# Side-chain swaps in a minibinder against a PhnB-like protein

The target is a bacterial PhnB-like domain-containing protein.

Target sequence: MLIQPYLFFDGRCEEALAFYGQAIGAQVQNLVRFKDNPEQPDDQPAGPRPPDGEKIMHASMKIGESLVNASDGDCLGKPTFQGFSLVINAKDEAEAKRYFHALADGGGVTMPLSKTFFASAFGMLHDRFGVHWMVMSPP

Starting binder sequence: SLAFELQNHVEDSMSDKQKQAIMSAVSAIRMGARNYYPEIIDFLKEYGGDADVIQAGIRYLEDNL

A model of the two together, with the target as the first chain:
């Protein structure tokens, strides 16, 4: 059994995939746009449909050994990432510093990257999409 | 908040151990990582200094063991 995040970017998913590719080496595994979806055989559509066929219906990206799912959802333009953080366990302090600064670009720093007794670098941030991250490296 | 006050107390002129002690407390408070509180209390008592915010930090950690 596995647990995998599924993030809803509400119209900004393609921008987010490109950003995570540059910031932390995310590799898009597959990507399906709403225009690529064949006509649904359902006579009762489940609520509003996104109007823009270019938006992301489903994508997955590999980040290190982890798989992260993403889409634009209903494209309401209000992504909300509350009550959770994604944690990067970097291999060393140099990698932690690189990922932390790249992710924080266009976002905000909650706790600057600092040495603690449990990590050679630890910091907390939110990125330009509002996703919360913790980045840490081994002591 | 206490975590914010502790974080802002850090100065470049402090020793590396003092900075590490304070920032360990900040991270543990923000995460609610109570399993680290006993070690952080000892670290703050030894290296944190005598400022009121440090004593408030120690008190908070002791009260939440």
């Amino acid at each position: 059994m596995l647990i995998q995040p599924y993030l809803f970017f509400d119209g900004r998913c393609e921008e987010a995939l490109a950003f995570y590719g540059q910031a932390i080496g995310a590799q898009v595994q597959n990507l399906v746009r709403f225009k690529d979806n064949p006509e649904q055989p359902d006579d009762q559509p489940a609520g509003p449909r996104p109007p823009d066929g270019e938006k992301i219906m489903h994508a997955s990206m590999k980040i290190g050994e982890s798989l992260v799912n993403a889409s634009d959802g209903d494209c309401l333009g209000k992504p909300t990432f509350q009550g959770f953080s994604l944690v990067i366990n970097a291999k060393d302090e140099a990698e932690a510093k690189r990922y932390f600064h790249a992710l924080a670009d266009g976002g905000g720093v909650t706790m600057p990257l600092s040495k603690t007794f449990f990590a050679s670098a630890f910091g907390m941030l939110h990125d330009r999409f509002g996703v919360h991250w913790m980045v840490m490296s081994p002591p | 908040s206490l975590a914010f006050e502790l974080q802002n107390h850090v100065e470049d002129s402090m020793s590396d151990k003092q900075k590490q002690a304070i920032m360990s407390a900040v991270s543990a408070i923000r995460m609610g990582a109570r399993n680290y509180y006993p070690e952080i209390i000892d670290f703050l008592k030894e290296y944190g200094g005598d400022a009121d915010v440090i004593q408030a930090g120690i008190r908070y950690l002791e009260d939440n063991l």

Every structure and binding effect described here was computed, not measured.

## 1. M31L

The first mutant carried M31L, and predicted affinity was about the same. On the binder's second helix, Met31 had rested against the target's strand residues Phe122 and Met134. Leucine reached only Met134, but a similarly sized hydrophobic side chain apparently served about as well. Met31 was kept.

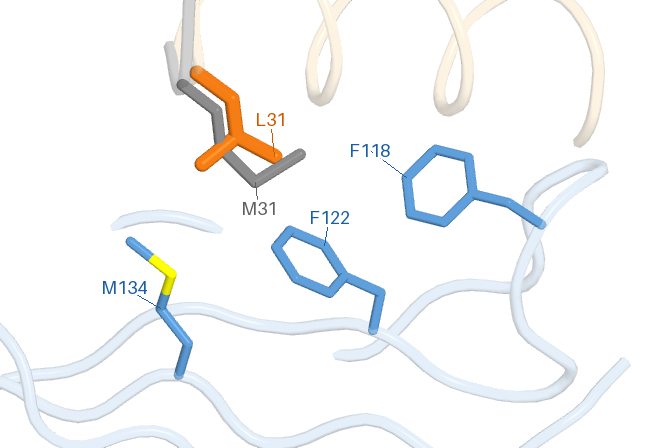
M31L beside target Phe118, Phe122 and Met134, with the old side chain in gray, the new one in orange and target residues in blue. The close-ups each come from a single predicted structure, whose polar contacts are dashed; some don't hold up in repeat predictions, and the text doesn't count them.

## 2. M31Y

In silico, M31Y lowered affinity for the target. Methionine had touched target Phe122 and Met134, whereas the tyrosine mutant could not be placed reliably. Since leucine was tolerated, the ring's bulk or its polar hydroxyl may have suited this hydrophobic patch poorly.

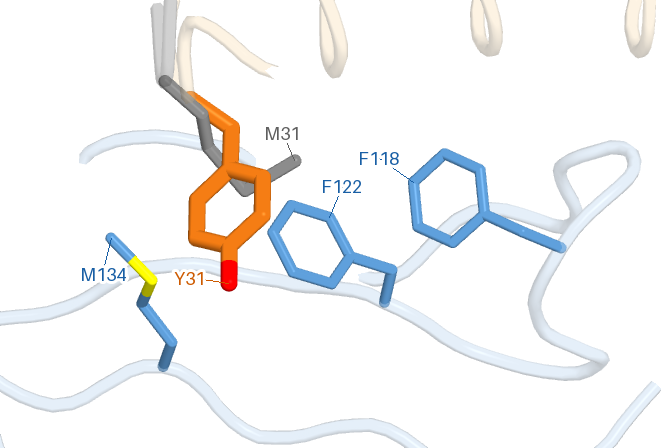
M31Y with target Phe118, Phe122 and Met134.

## 3. M23V

M23V was predicted to make the binder hold the target less well. Met23, on helix 2, had lain against target Met111 and Ser114. No dependable bound structure emerged with valine, whose short, branched side chain may have lacked methionine's reach and flexibility.

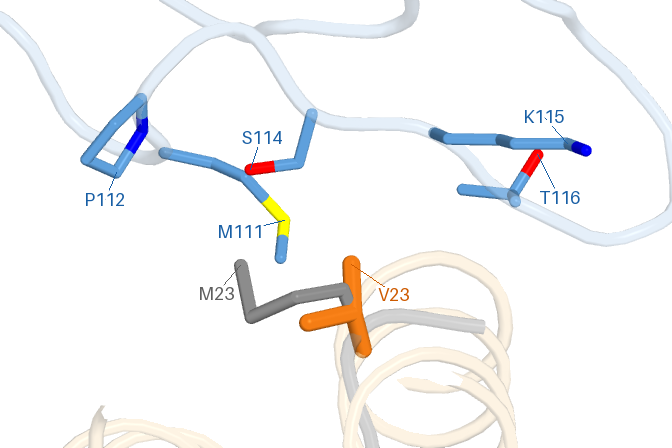
M23V near target Met111, Pro112 and Ser114.

## 4. S24H

In the S24H mutant, predicted recognition of the target was far poorer than in the starting design. Binder Ser24 had nestled against the target's loop at Thr116 and Phe117, hydrogen bonding to the Phe117 backbone. Histidine's position was uncertain, but its ring plausibly crowded this close approach.

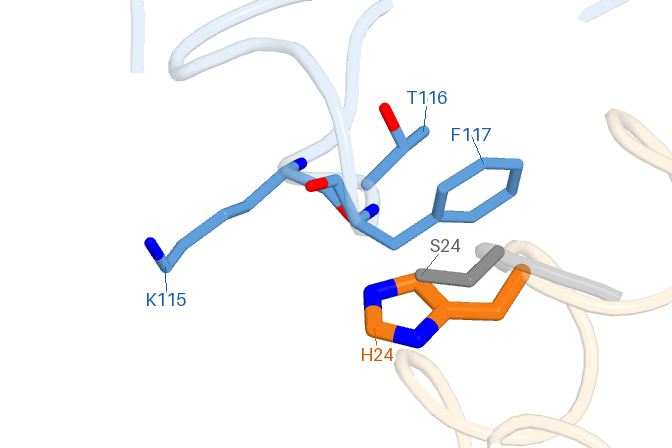
S24H beside target Lys115, Thr116 and Phe117.

## 5. E39W

E39W was evaluated for its effect on binding, and the prediction was unfavorable. Glu39, on the binder's third helix, had contacted target Phe117. Tryptophan can stack with phenylalanine, but no trustworthy arrangement was found for this mutant, so the contacts left the loss unexplained.

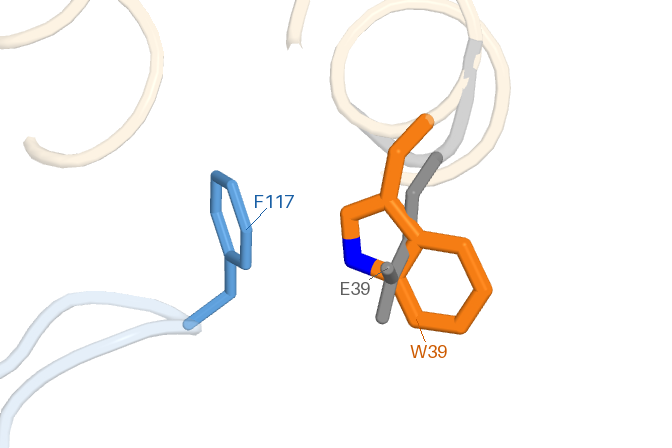
E39W next to target Phe117.

## 6. R30E

Next came R30E, which hurt predicted binding. Arg30 on helix 2 had leaned on the target's strand residues Thr110 and Met124. The mutant's placement was unresolved. Glutamate reverses the charge and offers a shorter hydrocarbon stem, and either difference could have mattered.

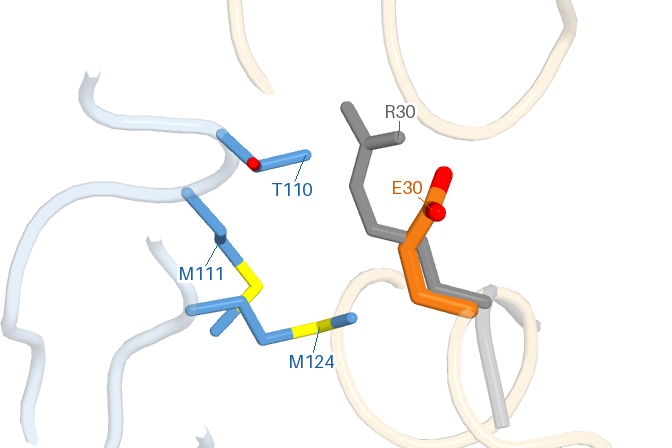
R30E with target Thr110, Met111 and Met124.

## 7. M23L/S24E

This mutant carried M23L/S24E, and computed affinity worsened sharply. Binder Met23 had met target Met111 and Ser114, while Ser24 had engaged target Thr116 and Phe117. The double mutant gave no convincing complex. Crowding at position 24 would echo the histidine result, although neither swap was tested alone.

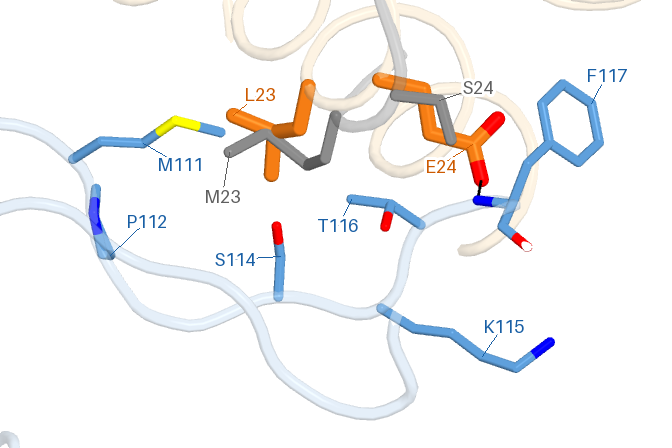
M23L/S24E near target Met111, Ser114, Thr116 and Phe117.

## 8. Q7A

By computation, Q7A was expected to lower affinity. Gln7, on the binder's first helix, had touched Pro112 in a target loop. Alanine was probably too short to keep that contact, though the bound geometry was too uncertain to confirm this.

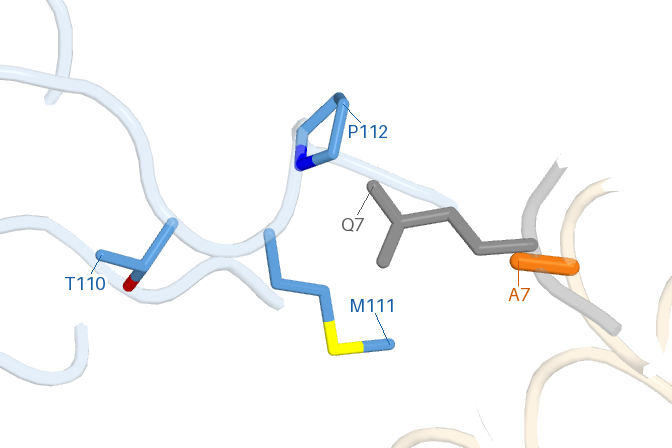
Q7A beside target Thr110, Met111 and Pro112.

## 9. Q20L

With Q20L, the design was predicted to bind much as before. Gln20 on helix 2 had contacted target Lys115 and Thr116 and hydrogen bonded to the Thr116 backbone. Leucine lost that bond but kept both neighbors and added target Phe117, while binder Gln7 gained a hydrogen bond to the target's Thr110 backbone. These changes may have balanced out. The starting sequence remained the best design so far.

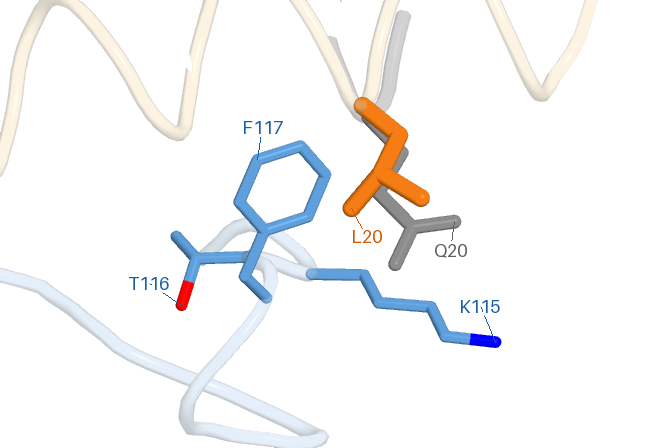
Q20L with target Lys115, Thr116 and Phe117.

## 10. S27A

In the S27A mutant, modelled recognition of the target was greatly improved. Midway along helix 2, alanine touched the same target residues as serine had: Met111, Phe118 and Phe122. All are hydrophobic, and burying a hydroxyl without a hydrogen-bond partner is costly, so removing it probably relieved that penalty. This mutant became the best design so far.

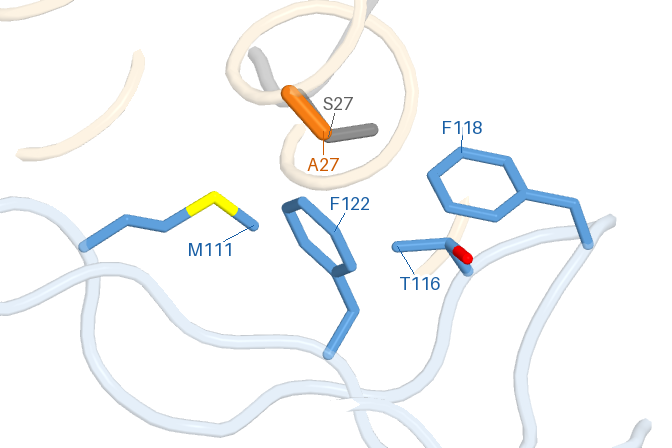
S27A among target Met111, Thr116, Phe118 and Phe122.

## 11. Q20E/R30F

Q20E/R30F was evaluated on top of S27A, and its computed effect on binding was favorable. Binder Glu20 stayed against target Lys115 and Thr116 but lacked glutamine's bond to the backbone. Binder Phe30 kept arginine's contacts with target Thr110 and Met124 and added Met111. An aromatic ring against these methionines could explain the gain, but the swaps were not separated. Both were carried forward.

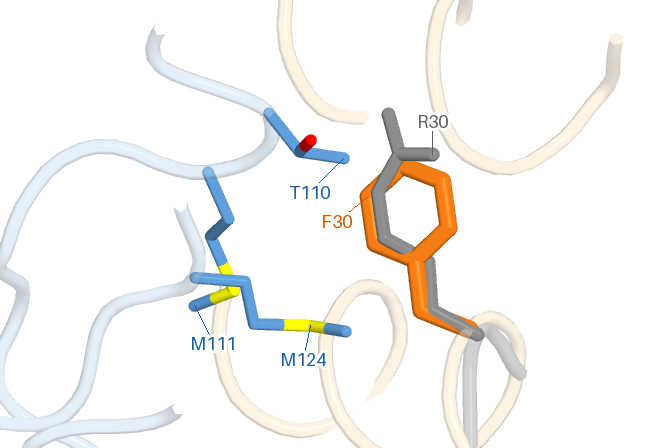
R30F beside target Thr110, Met111 and Met124.

## 12. L2I

The next swap, L2I, left predicted binding essentially unchanged. Neither leucine nor isoleucine made lasting contact with the target from this spot at the start of helix 1. Elsewhere, binder Ser24 lost its packing against target Thr116 at no evident cost. Leu2 was retained.

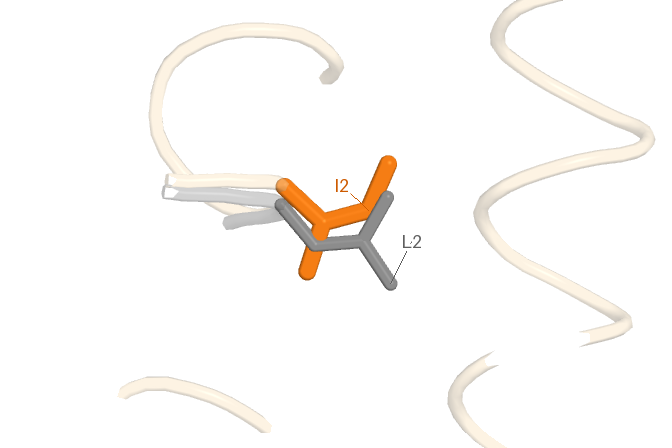
L2I, with no target residue close enough to be drawn.

## 13. F43L

This mutant carried F43L, and predicted affinity improved. On helix 3, leucine contacted target Phe117 just as phenylalanine had. Binder Glu20 now also touched Phe117, while binder Ser24 stopped packing against it. The smaller side chain may have let the target's ring settle more comfortably between the helices. F43L joined the best design so far.

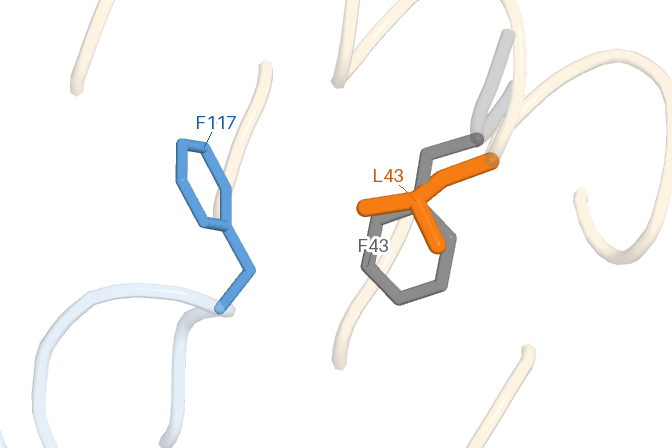
F43L next to target Phe117.

## 14. E20N/M23T

In silico, E20N/M23T lowered affinity by a wide margin. Binder Asn20 kept target Thr116 but gave up glutamate's packing against Lys115 and Phe117, and binder Thr23 kept target Ser114 but lost Met111. The new residues hydrogen bonded to the target backbone at Phe117 and Lys115, respectively. Such bonds must displace water, and they apparently could not repay the lost packing.

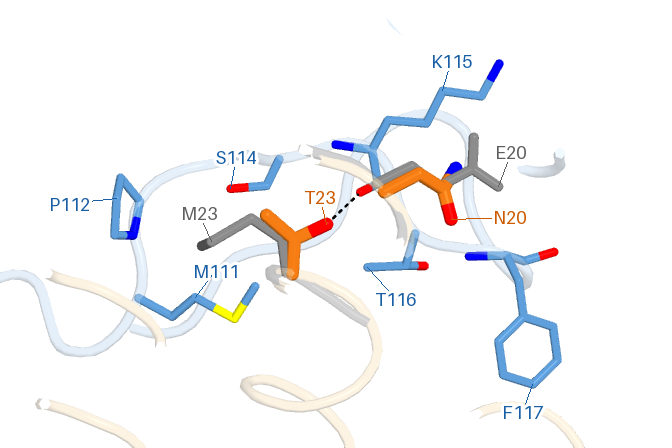
E20N/M23T near target Met111, Ser114, Lys115, Thr116 and Phe117.

## 15. V26L

V26L was predicted to make the design bind far worse. Leucine on helix 2 still touched target Met111, as valine had. However, binder Gln7 lost both its contact with target Pro112 and the hydrogen bond to the Thr110 backbone that it made in the best design so far. The longer side chain may have wedged helix 1 away from the target.

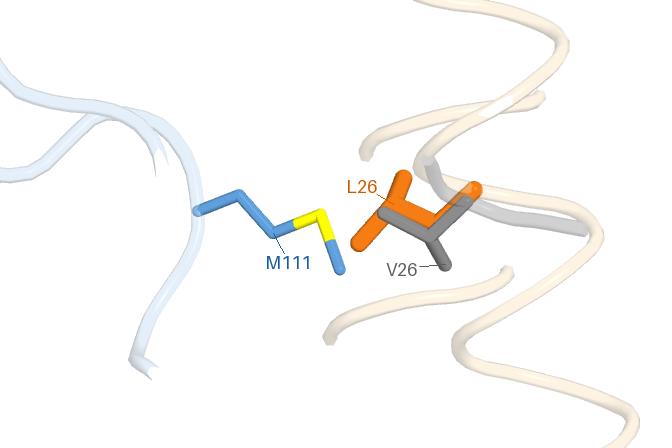
V26L beside target Met111.

## 16. E20D/M23Q

In the E20D/M23Q mutant, computed recognition was much poorer than in the best design so far. Binder Asp20 formed a salt bridge with target Lys115 but no longer reached Thr116 or Phe117. Binder Gln23 retained target Ser114 and lost Met111. Again, a new polar interaction seemed a poor trade for packing, though the blame could not be divided between the swaps.

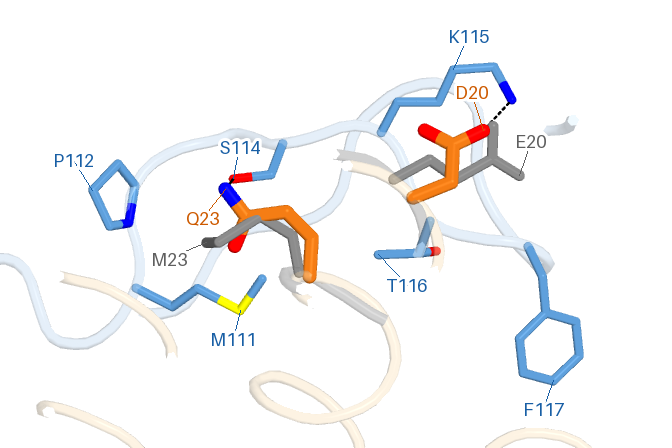
E20D/M23Q with target Met111, Ser114, Lys115, Thr116 and Phe117.

## 17. Q7I/M23V

Q7I/M23V was assessed for its effect on binding, and the prediction was strongly unfavorable. Binder Ile7 lost glutamine's hydrogen bond to target Thr110 and its contact with Pro112. Binder Val23 still touched target Met111 and Ser114, and binder Ser24 regained packing against target Phe117. Losing the Gln7 interactions probably contributed, but M23V alone had already fared worse in the starting design.

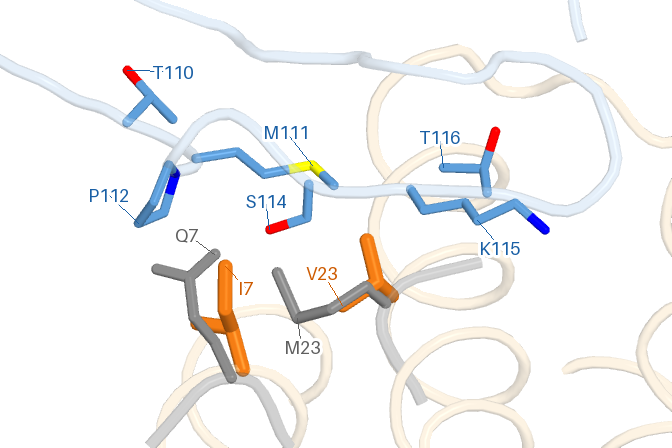
Q7I/M23V near target Thr110, Met111, Pro112 and Ser114.

## The best design and what the target favors

The best design overall carried Q20E/S27A/R30F/F43L. It was predicted to bind far better than the start, with a confidently modelled interface.

Final binder sequence: SLAFELQNHVEDSMSDKQKEAIMSAVAAIFMGARNYYPEIIDLLKEYGGDADVIQAGIRYLEDNL

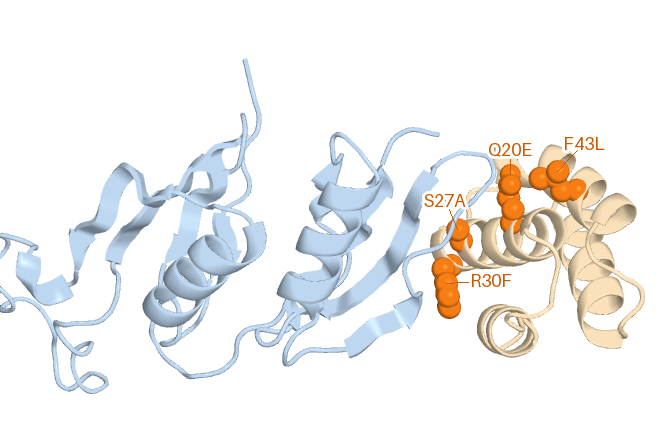
The final complex, with the target in pale blue, the binder in pale orange and side chains that differ from the start as orange spheres.

The predictions favor a largely hydrophobic face on binder helix 2 against target Met111, Phe118, Phe122, Met124 and Met134. The clearest preference is for alanine over serine at binder position 27. Around it, they favor methionine at 23, valine at 26 and methionine or leucine at 31, along with phenylalanine at 30, which was tested only together with glutamate at 20.

Around target Phe117, the models place binder Tyr36, Glu39, Ile40 and Leu43 from helix 3, with leucine preferred to phenylalanine at 43. They also favor keeping binder Gln7 and Ser24, which hydrogen bond to the target backbone at Thr110 and Phe117, respectively.

The predictions argue against larger side chains at binder positions 24 and 26, tyrosine at 31, tryptophan at 39 and glutamate at 30. Every mutant that replaced Gln7 or Met23 fared worse, and so did the pairs at 20 and 23 that traded packing for new hydrogen bonds or a salt bridge.